Client: The target is a CBS domain containing membrane protein from Bacteroidota: MEKRRYIPAKEIMDTNVVMVDGMATAAEAVRLLKERKVDALIVEKRHEFDAYGIVVMQDLLEAVIIAGRNPAEVNLFEIMSKPLITVSSTLDIKYVAKLMVDVGIKQVPVEEGGKYLGIISIRSLVLNSDRFTT

The starting minibinder is: DEIESEEEAIRVFLLIKEFYRKRSNKGNLYLQIKIDENGRFILIVPDPDDDDDDDGDDDEEIKEAFYQFRELAEFFEENGLHFEVKTEDDLSQ

Folding the sequences together gives this model.
Amino acid sequence: MEKRRYIPAKEIMDTNVVMVDGMATAAEAVRLLKERKVDALIVEKRHEFDAYGIVVMQDLLEAVIIAGRNPAEVNLFEIMSKPLITVSSTLDIKYVAKLMVDVGIKQVPVEEGGKYLGIISIRSLVLNSDRFTT
Amino acid sequence: DEIESEEEAIRVFLLIKEFYRKRSNKGNLYLQIKIDENGRFILIVPDPDDDDDDDGDDDEEIKEAFYQFRELAEFFEENGLHFEVKTEDDLSQ
Repeated sequence: MEKRRYIPAKEIMDTNVVMVDGMATAAEAVRLLKERKVDALIVEKRHEFDAYGIVVMQDLLEAVIIAGRNPAEVNLFEIMSKPLITVSSTLDIKYVAKLMVDVGIKQVPVEEGGKYLGIISIRSLVLNSDRFTT
Repeated sequence: DEIESEEEAIRVFLLIKEFYRKRSNKGNLYLQIKIDENGRFILIVPDPDDDDDDDGDDDEEIKEAFYQFRELAEFFEENGLHFEVKTEDDLSQ
């Protein structure tokens, strides 16, 4: 009855991780989102001491459509979500899901050993929701 | 157990997100945040000590990373938050 299954993040994540160059533009991001059929891009470091970032659909909506900026003239490092926040591949997915909903984060990369293994999204959580019944 | 409840972890996370949102206009952001398998916060910084470049004292990027760390540490102290600091090399081990 009260079985609380531990489900690690790696079992729910979408492994279709798409990286984009740190100097990429919003125009390139839109093309990649379409071509690769993903809703987020991990933005690579622009140089050795830079940090990774993430661009989600809302960043592009705000910069291109709402603000009306030319997507060919907008770099992702200007509009991406900061700081990049990741979770361990073995973190309990119920904790990840609660964090995402309550904080309003829709895309969370799963990182282990310096590698981005996958992304947890509202979609991946919902489509696997039968695993979360307590 | 650094985190007593799920709600406390979420509150801390929101505070960190707001801290960085207000400061993103100060140029490059060199810090990343990971939540480990125990729900603990890990700040990920560039590794100046493992750098064979040997010019770390004059490296503008390393100096900026230290300034960002000092700002975050002061923020954590003001809010009673605990965290670990690691480099990317530490994560690979």

Consultant: Every structure and effect on binding here is a computational prediction, not a measurement.

Client: Explain what K17F/D59I does to binding.

Consultant: It is predicted to impair binding. Binder Lys17, in the first helix, rests against target Val103, while binder Asp59, in the second, has no steady partner. The variant cannot be placed reliably on the target, so neither mutation can be singled out. The start remains the reference.

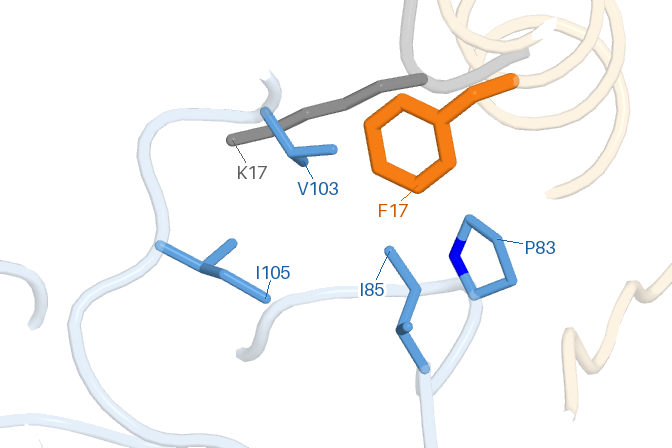
K17F is shown with the old side chain gray, the new one orange, and target Pro83, Ile85, Val103 and Ile105 blue. Dashes in these pictures mark polar contacts in a single prediction; the discussion ignores those that don't recur across predictions.

Client: What happens when the binder carries K34L?

Consultant: Predicted binding stays about level. On the binder's first strand, Lys34 touches target Ser88 and forms a salt bridge with Glu111. Leucine meets target Val87 instead, while binder Ala9 leaves target Tyr95. Nonpolar packing may offset the lost charge pair. The reference stands.

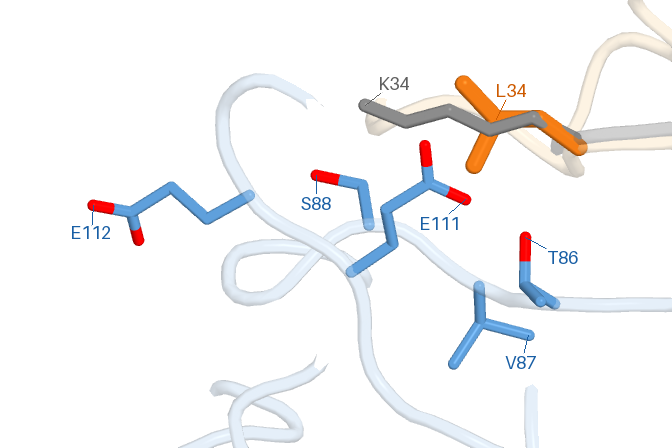
K34L is shown with target Val87, Ser88 and Glu111.

Client: Which direction does affinity move with L91I?

Consultant: It is expected to stay put, so leucine stays. In the binder's third helix, either side chain only grazes target Glu111, Gly113 and Gly114, which probably leaves little for a change of shape to affect.

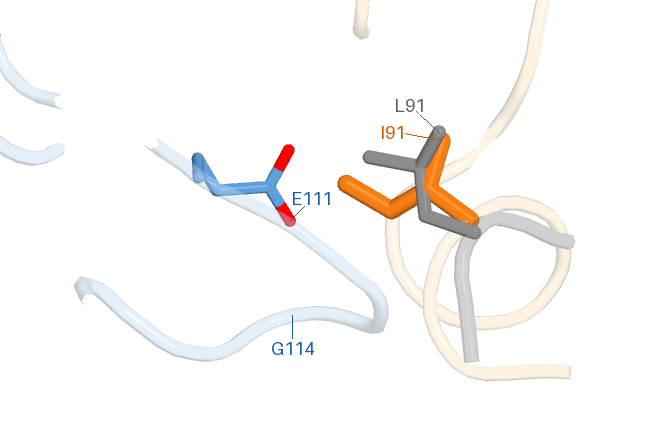
L91I is shown with target Glu111 and Gly114.

Client: Explain what Q32S/K34L does.

Consultant: It leaves modelled binding essentially unchanged and is not kept. Binder Gln32, on the strand, lies against target Ala51 and Tyr52 and hydrogen bonds to the latter's backbone. The shorter serine touches target Leu84 instead, while binder Leu34 trades the salt bridge for packing against target Thr86, Val87 and Glu111. The glutamine's contacts seem replaceable here.

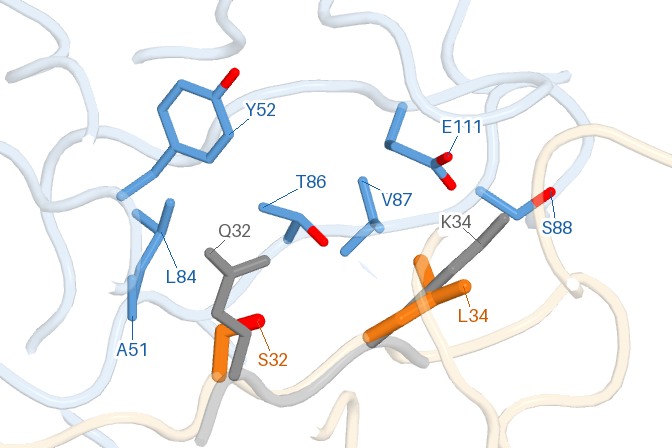
Q32S/K34L is shown with target Tyr52, Leu84, Val87 and Glu111.

Client: What happens to binding with A9D/L14D?

Consultant: It is predicted to stay about level, and the reference holds. In the binder's first helix, Ala9 touches target Tyr95 and Leu14 touches target Val103. Binder Asp9 merely brushes target Lys98, and Asp14 has no stable contact, suggesting that the original contacts contribute little.

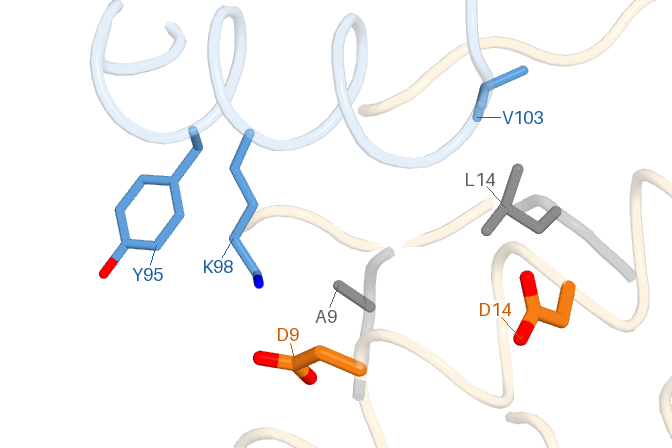
A9D/L14D is shown with target Tyr95, Lys98 and Val103.

Client: Which way does affinity go with Y30K?

Consultant: Downward, by prediction, so tyrosine stays. Binder Tyr30 sits in a loop against target Asp50. Lysine might seem a natural partner for that acid, yet the variant has no dependable docked arrangement. The ring may supply packing that a flexible chain cannot.

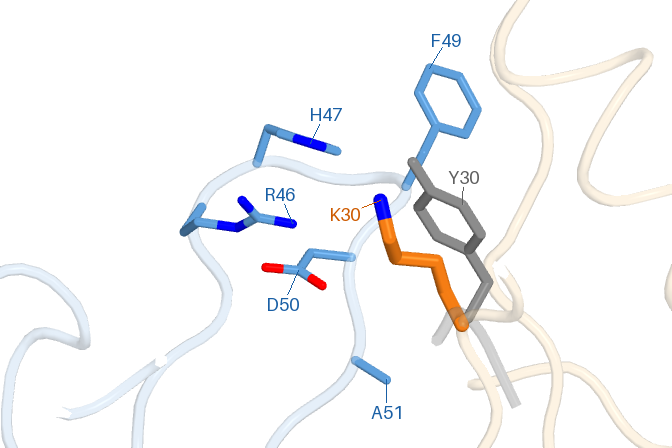
Y30K is shown with target Arg46, His47 and Asp50.

Client: Explain the effect of Q32E/D36S.

Consultant: It impairs computed binding and is dropped. Binder Gln32 hydrogen bonds to the backbone of target Tyr52, while Asp36, on the same binder strand, skims target Ser88 and Leu91. The variant's placement is uncertain. Since serine is tolerated at position 32, an unwelcome negative charge is a likelier cause than a lost bond, but D36S could also be responsible.

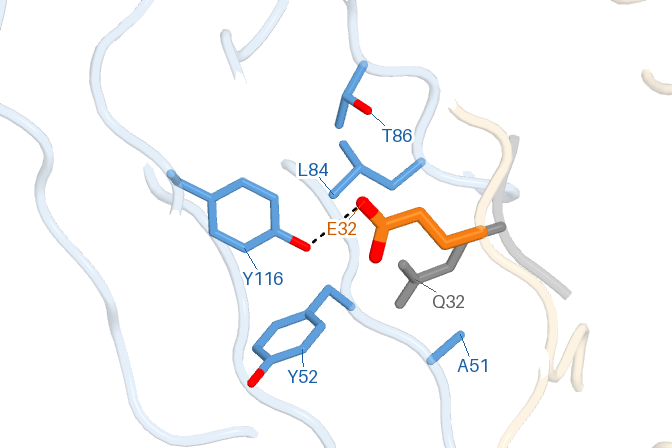
Q32E is shown with target Ala51, Tyr52 and Tyr116.

Client: What happens when the binder carries E6F/I62K?

Consultant: Predicted binding improves, making this the reference. In the binder's first helix, Glu6 touches only target Tyr95, whereas Phe6 also reaches Lys98 and Leu99. In the second helix, Lys62 lies against target Phe49 as isoleucine does. A ring covering that largely nonpolar helical patch is a plausible cause, though the mutations are not separated.

Nearby, binder Ile3 gains target Tyr95 and binder Ile10 gains Val103, while binder Ala9 loses Tyr95 and binder Phe13 loses Leu99. Binder Glu7 also nears the like-charged target Asp102.

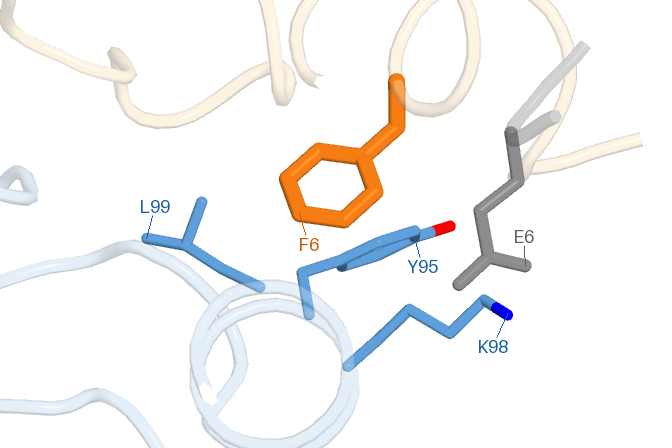
E6F is shown with target Tyr95, Lys98 and Leu99, the old binder laid onto the new pose.

Client: Which direction does affinity move with L31F?

Consultant: Upward in the prediction, and this becomes the reference. Binder Leu31, in the loop before the strand, hardly reaches target Ala51 and Pro83. Phenylalanine settles against Pro83. Aromatic faces pair well with proline rings, which may account for the gain.

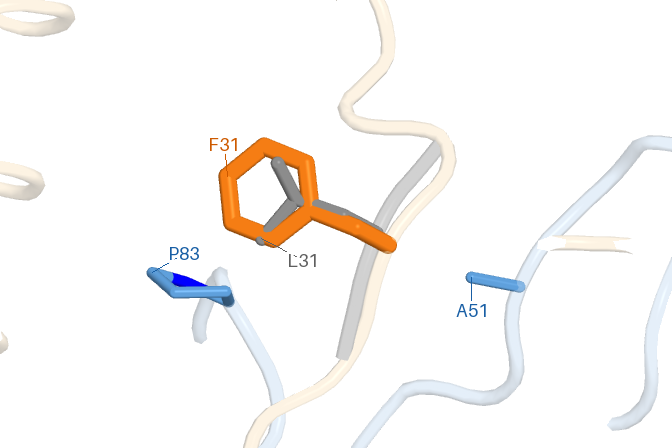
L31F is shown with target Ala51 and Pro83.

Client: Explain what I35L does to binding.

Consultant: It is expected to impair binding, so isoleucine stays. This binder strand position keeps its backbone hydrogen bonds to target Thr86 and Ser88 and its contact with target Leu91, but leucine exchanges target Ile85 for Leu99. Binder Tyr20 gains target Lys82, and binder Glu37 bonds to Ser88, apparently without compensating. Isoleucine's branching near the backbone may suit the strand and its pocket better.

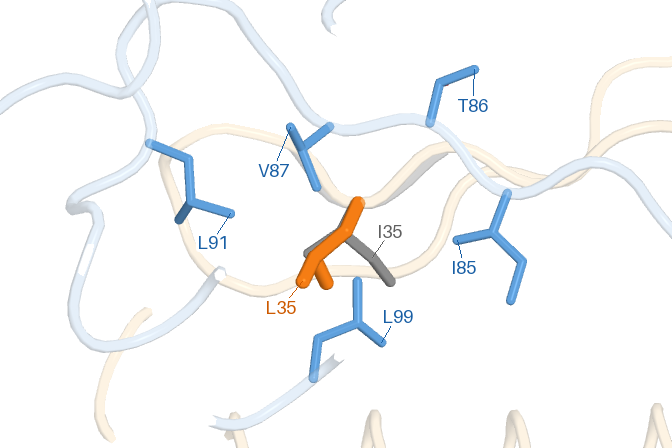
I35L is shown with target Ile85, Leu91 and Leu99.

Client: What happens with F6W/K62R/E88R?

Consultant: Modelled binding deteriorates, and none is kept. Binder Trp6 retains target Tyr95, Lys98 and Leu99, and binder Arg62 retains Phe49. In the third helix, binder Glu88's salt bridge to target Lys45 disappears. Arg88 instead touches target Tyr52, bonds to the Gly114 backbone and pairs with Glu111, which loses its bridge to binder Lys34. That reshuffling of charges may be costly, but so may the bulkier ring.

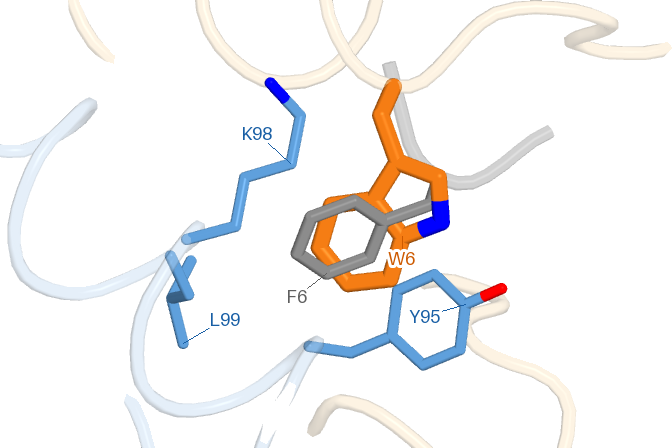
F6W is shown with target Tyr95, Lys98 and Leu99.

Client: Where does affinity go with I10F?

Consultant: Downward, as computed, leaving the reference in place. Binder Ile10 sits against target Leu99 and Val103, while phenylalanine meets Lys98, Leu99 and Asp102. Binder Phe6 gives up target Lys98 and Leu99 for target Leu91, and binder Ile3 loses Tyr95. A second ring one helical turn away seems to crowd out the first.

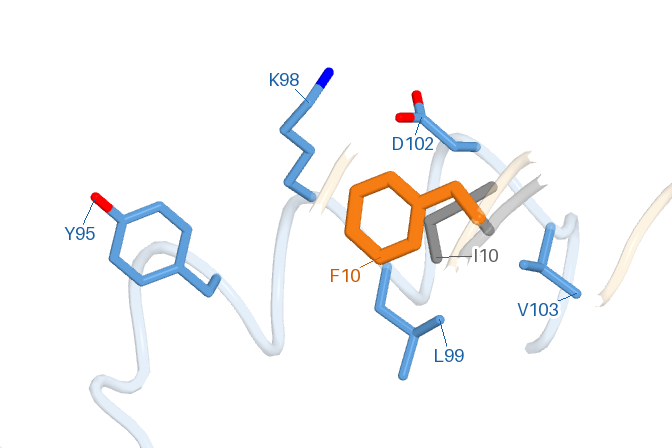
I10F is shown with target Lys98, Leu99, Asp102 and Val103.

Client: Explain what L29Y does.

Consultant: It leaves predicted binding about the same and is not adopted. Either residue in this binder loop contacts target Lys82 and Pro83, so the larger ring finds no new partner. Binder Ile33 loses touch with Pro83 at no evident cost.

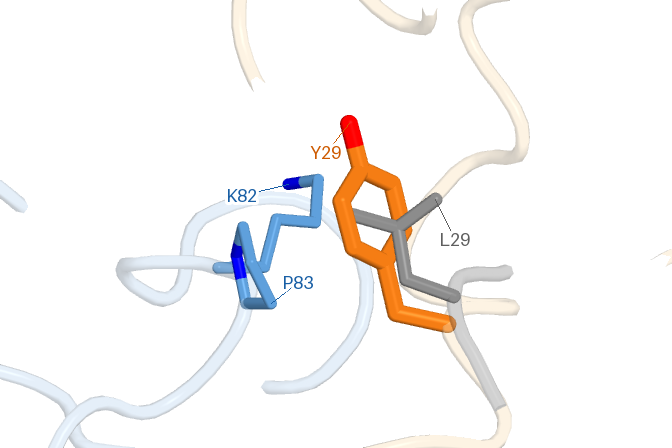
L29Y is shown with target Lys82 and Pro83.

Client: What happens when the binder carries I33V?

Consultant: Binding is predicted to improve, giving a new reference. Valine preserves the binder strand's backbone hydrogen bonds to target Leu84 and Thr86 and its packing against Ile85, but no longer reaches Pro83. Binder Lys34 gains a salt bridge to target Glu112. The smaller side chain may let the strand seat more comfortably, though the contacts do not establish that.

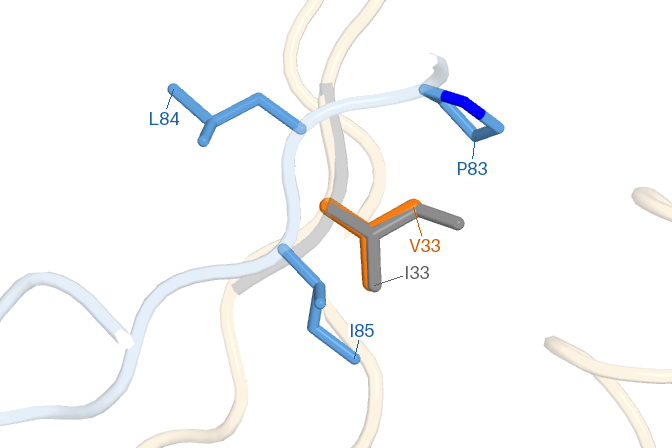
I33V is shown with target Pro83, Leu84 and Ile85.

Client: Which direction does affinity move with E2V/I3E/K34L?

Consultant: Upward, by prediction, and all three enter the reference. At the start of the binder's first helix, Val2 packs against target Tyr95, which Glu2 scarcely reaches, and Glu3 maintains isoleucine's contact with that ring. Binder Leu34 rests on target Val87 and Glu111, giving up lysine's Ser88 contact, its bond to the Glu111 backbone and its bridges to Glu111 and Glu112.

Elsewhere, binder Asn28 gains hydrogen bonds to target Asp50 and Lys82, binder Leu91 meets target Gly114, and binder Gln32 leaves target Leu84. K34L alone is neutral in the starting design, so the helix mutations or the combination may be responsible.

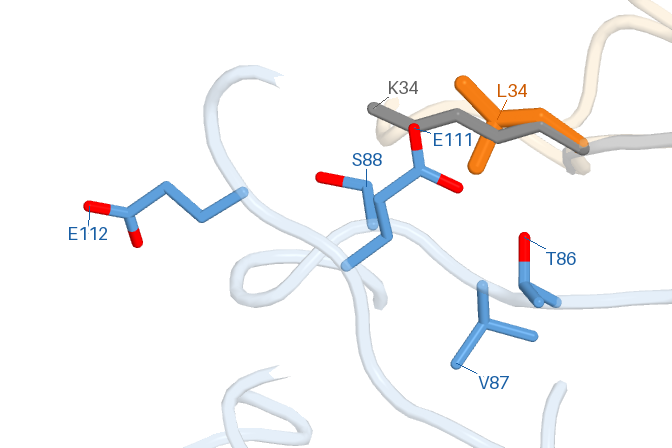
K34L is shown with target Val87, Glu111 and Glu112.

Client: Explain what N28E/I35L does to binding.

Consultant: It impairs modelled binding and is not kept. Binder Glu28 loses asparagine's hydrogen bonds to target Asp50 and Lys82, only brushing the lysine. Binder Leu35 again swaps target Ile85 for Leu99. Binder Ile10 and Leu14 leave target Val103, while binder Glu3 replaces its packing on target Tyr95 with a hydrogen bond and pairs with Lys98. I35L is already unfavorable alone, so the role of N28E is unclear.

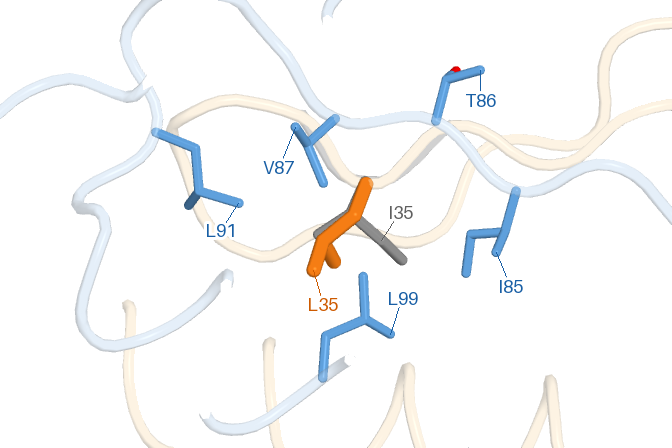
I35L is shown with target Ile85, Leu91 and Leu99.

Client: Which design is best overall?

Consultant: The one carrying E2V/I3E/E6F/L31F/I33V/K34L/I62K, with a confidently modelled interface and far better predicted binding than the start: DVEESFEEAIRVFLLIKEFYRKRSNKGNLYFQVLIDENGRFILIVPDPDDDDDDDGDDDEEKKEAFYQFRELAEFFEENGLHFEVKTEDDLSQ

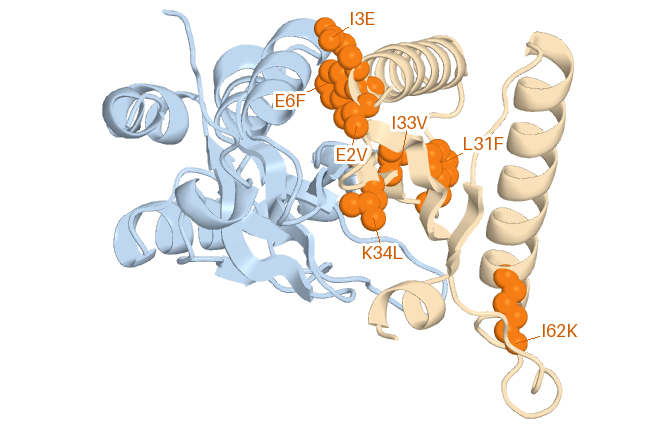
The final complex is shown with the target pale blue, the binder pale orange and side chains that differ from the start as orange spheres.

Client: What does this target want from a binder?

Consultant: The predictions favor a strand whose backbone pairs with target Leu84, Thr86 and Ser88, with beta-branched binder Val33 and Ile35 against target Ile85. Binder position 34 accepts lysine or leucine. In the preceding loop, they favor aromatic Phe31 on target Pro83 and keeping Tyr30, while Asn28 offers hydrogen bonds to target Asp50 and Lys82.

Over target Tyr95, Lys98, Leu99 and Val103, the favored binder helix presents a mostly nonpolar face of Val2, Phe6 and a compact Ile10, though the first two arrive only alongside other mutations. At the edge, binder Lys62 covers target Phe49 and binder Glu88 pairs with target Lys45.

The predictions argue against leucine at binder position 35, phenylalanine at 10 and lysine at 30, and against the combinations K17F/D59I, Q32E/D36S and F6W/K62R/E88R. Added bulk appears useful where it reaches poorly covered surface, and costly where it displaces a well-placed neighbor.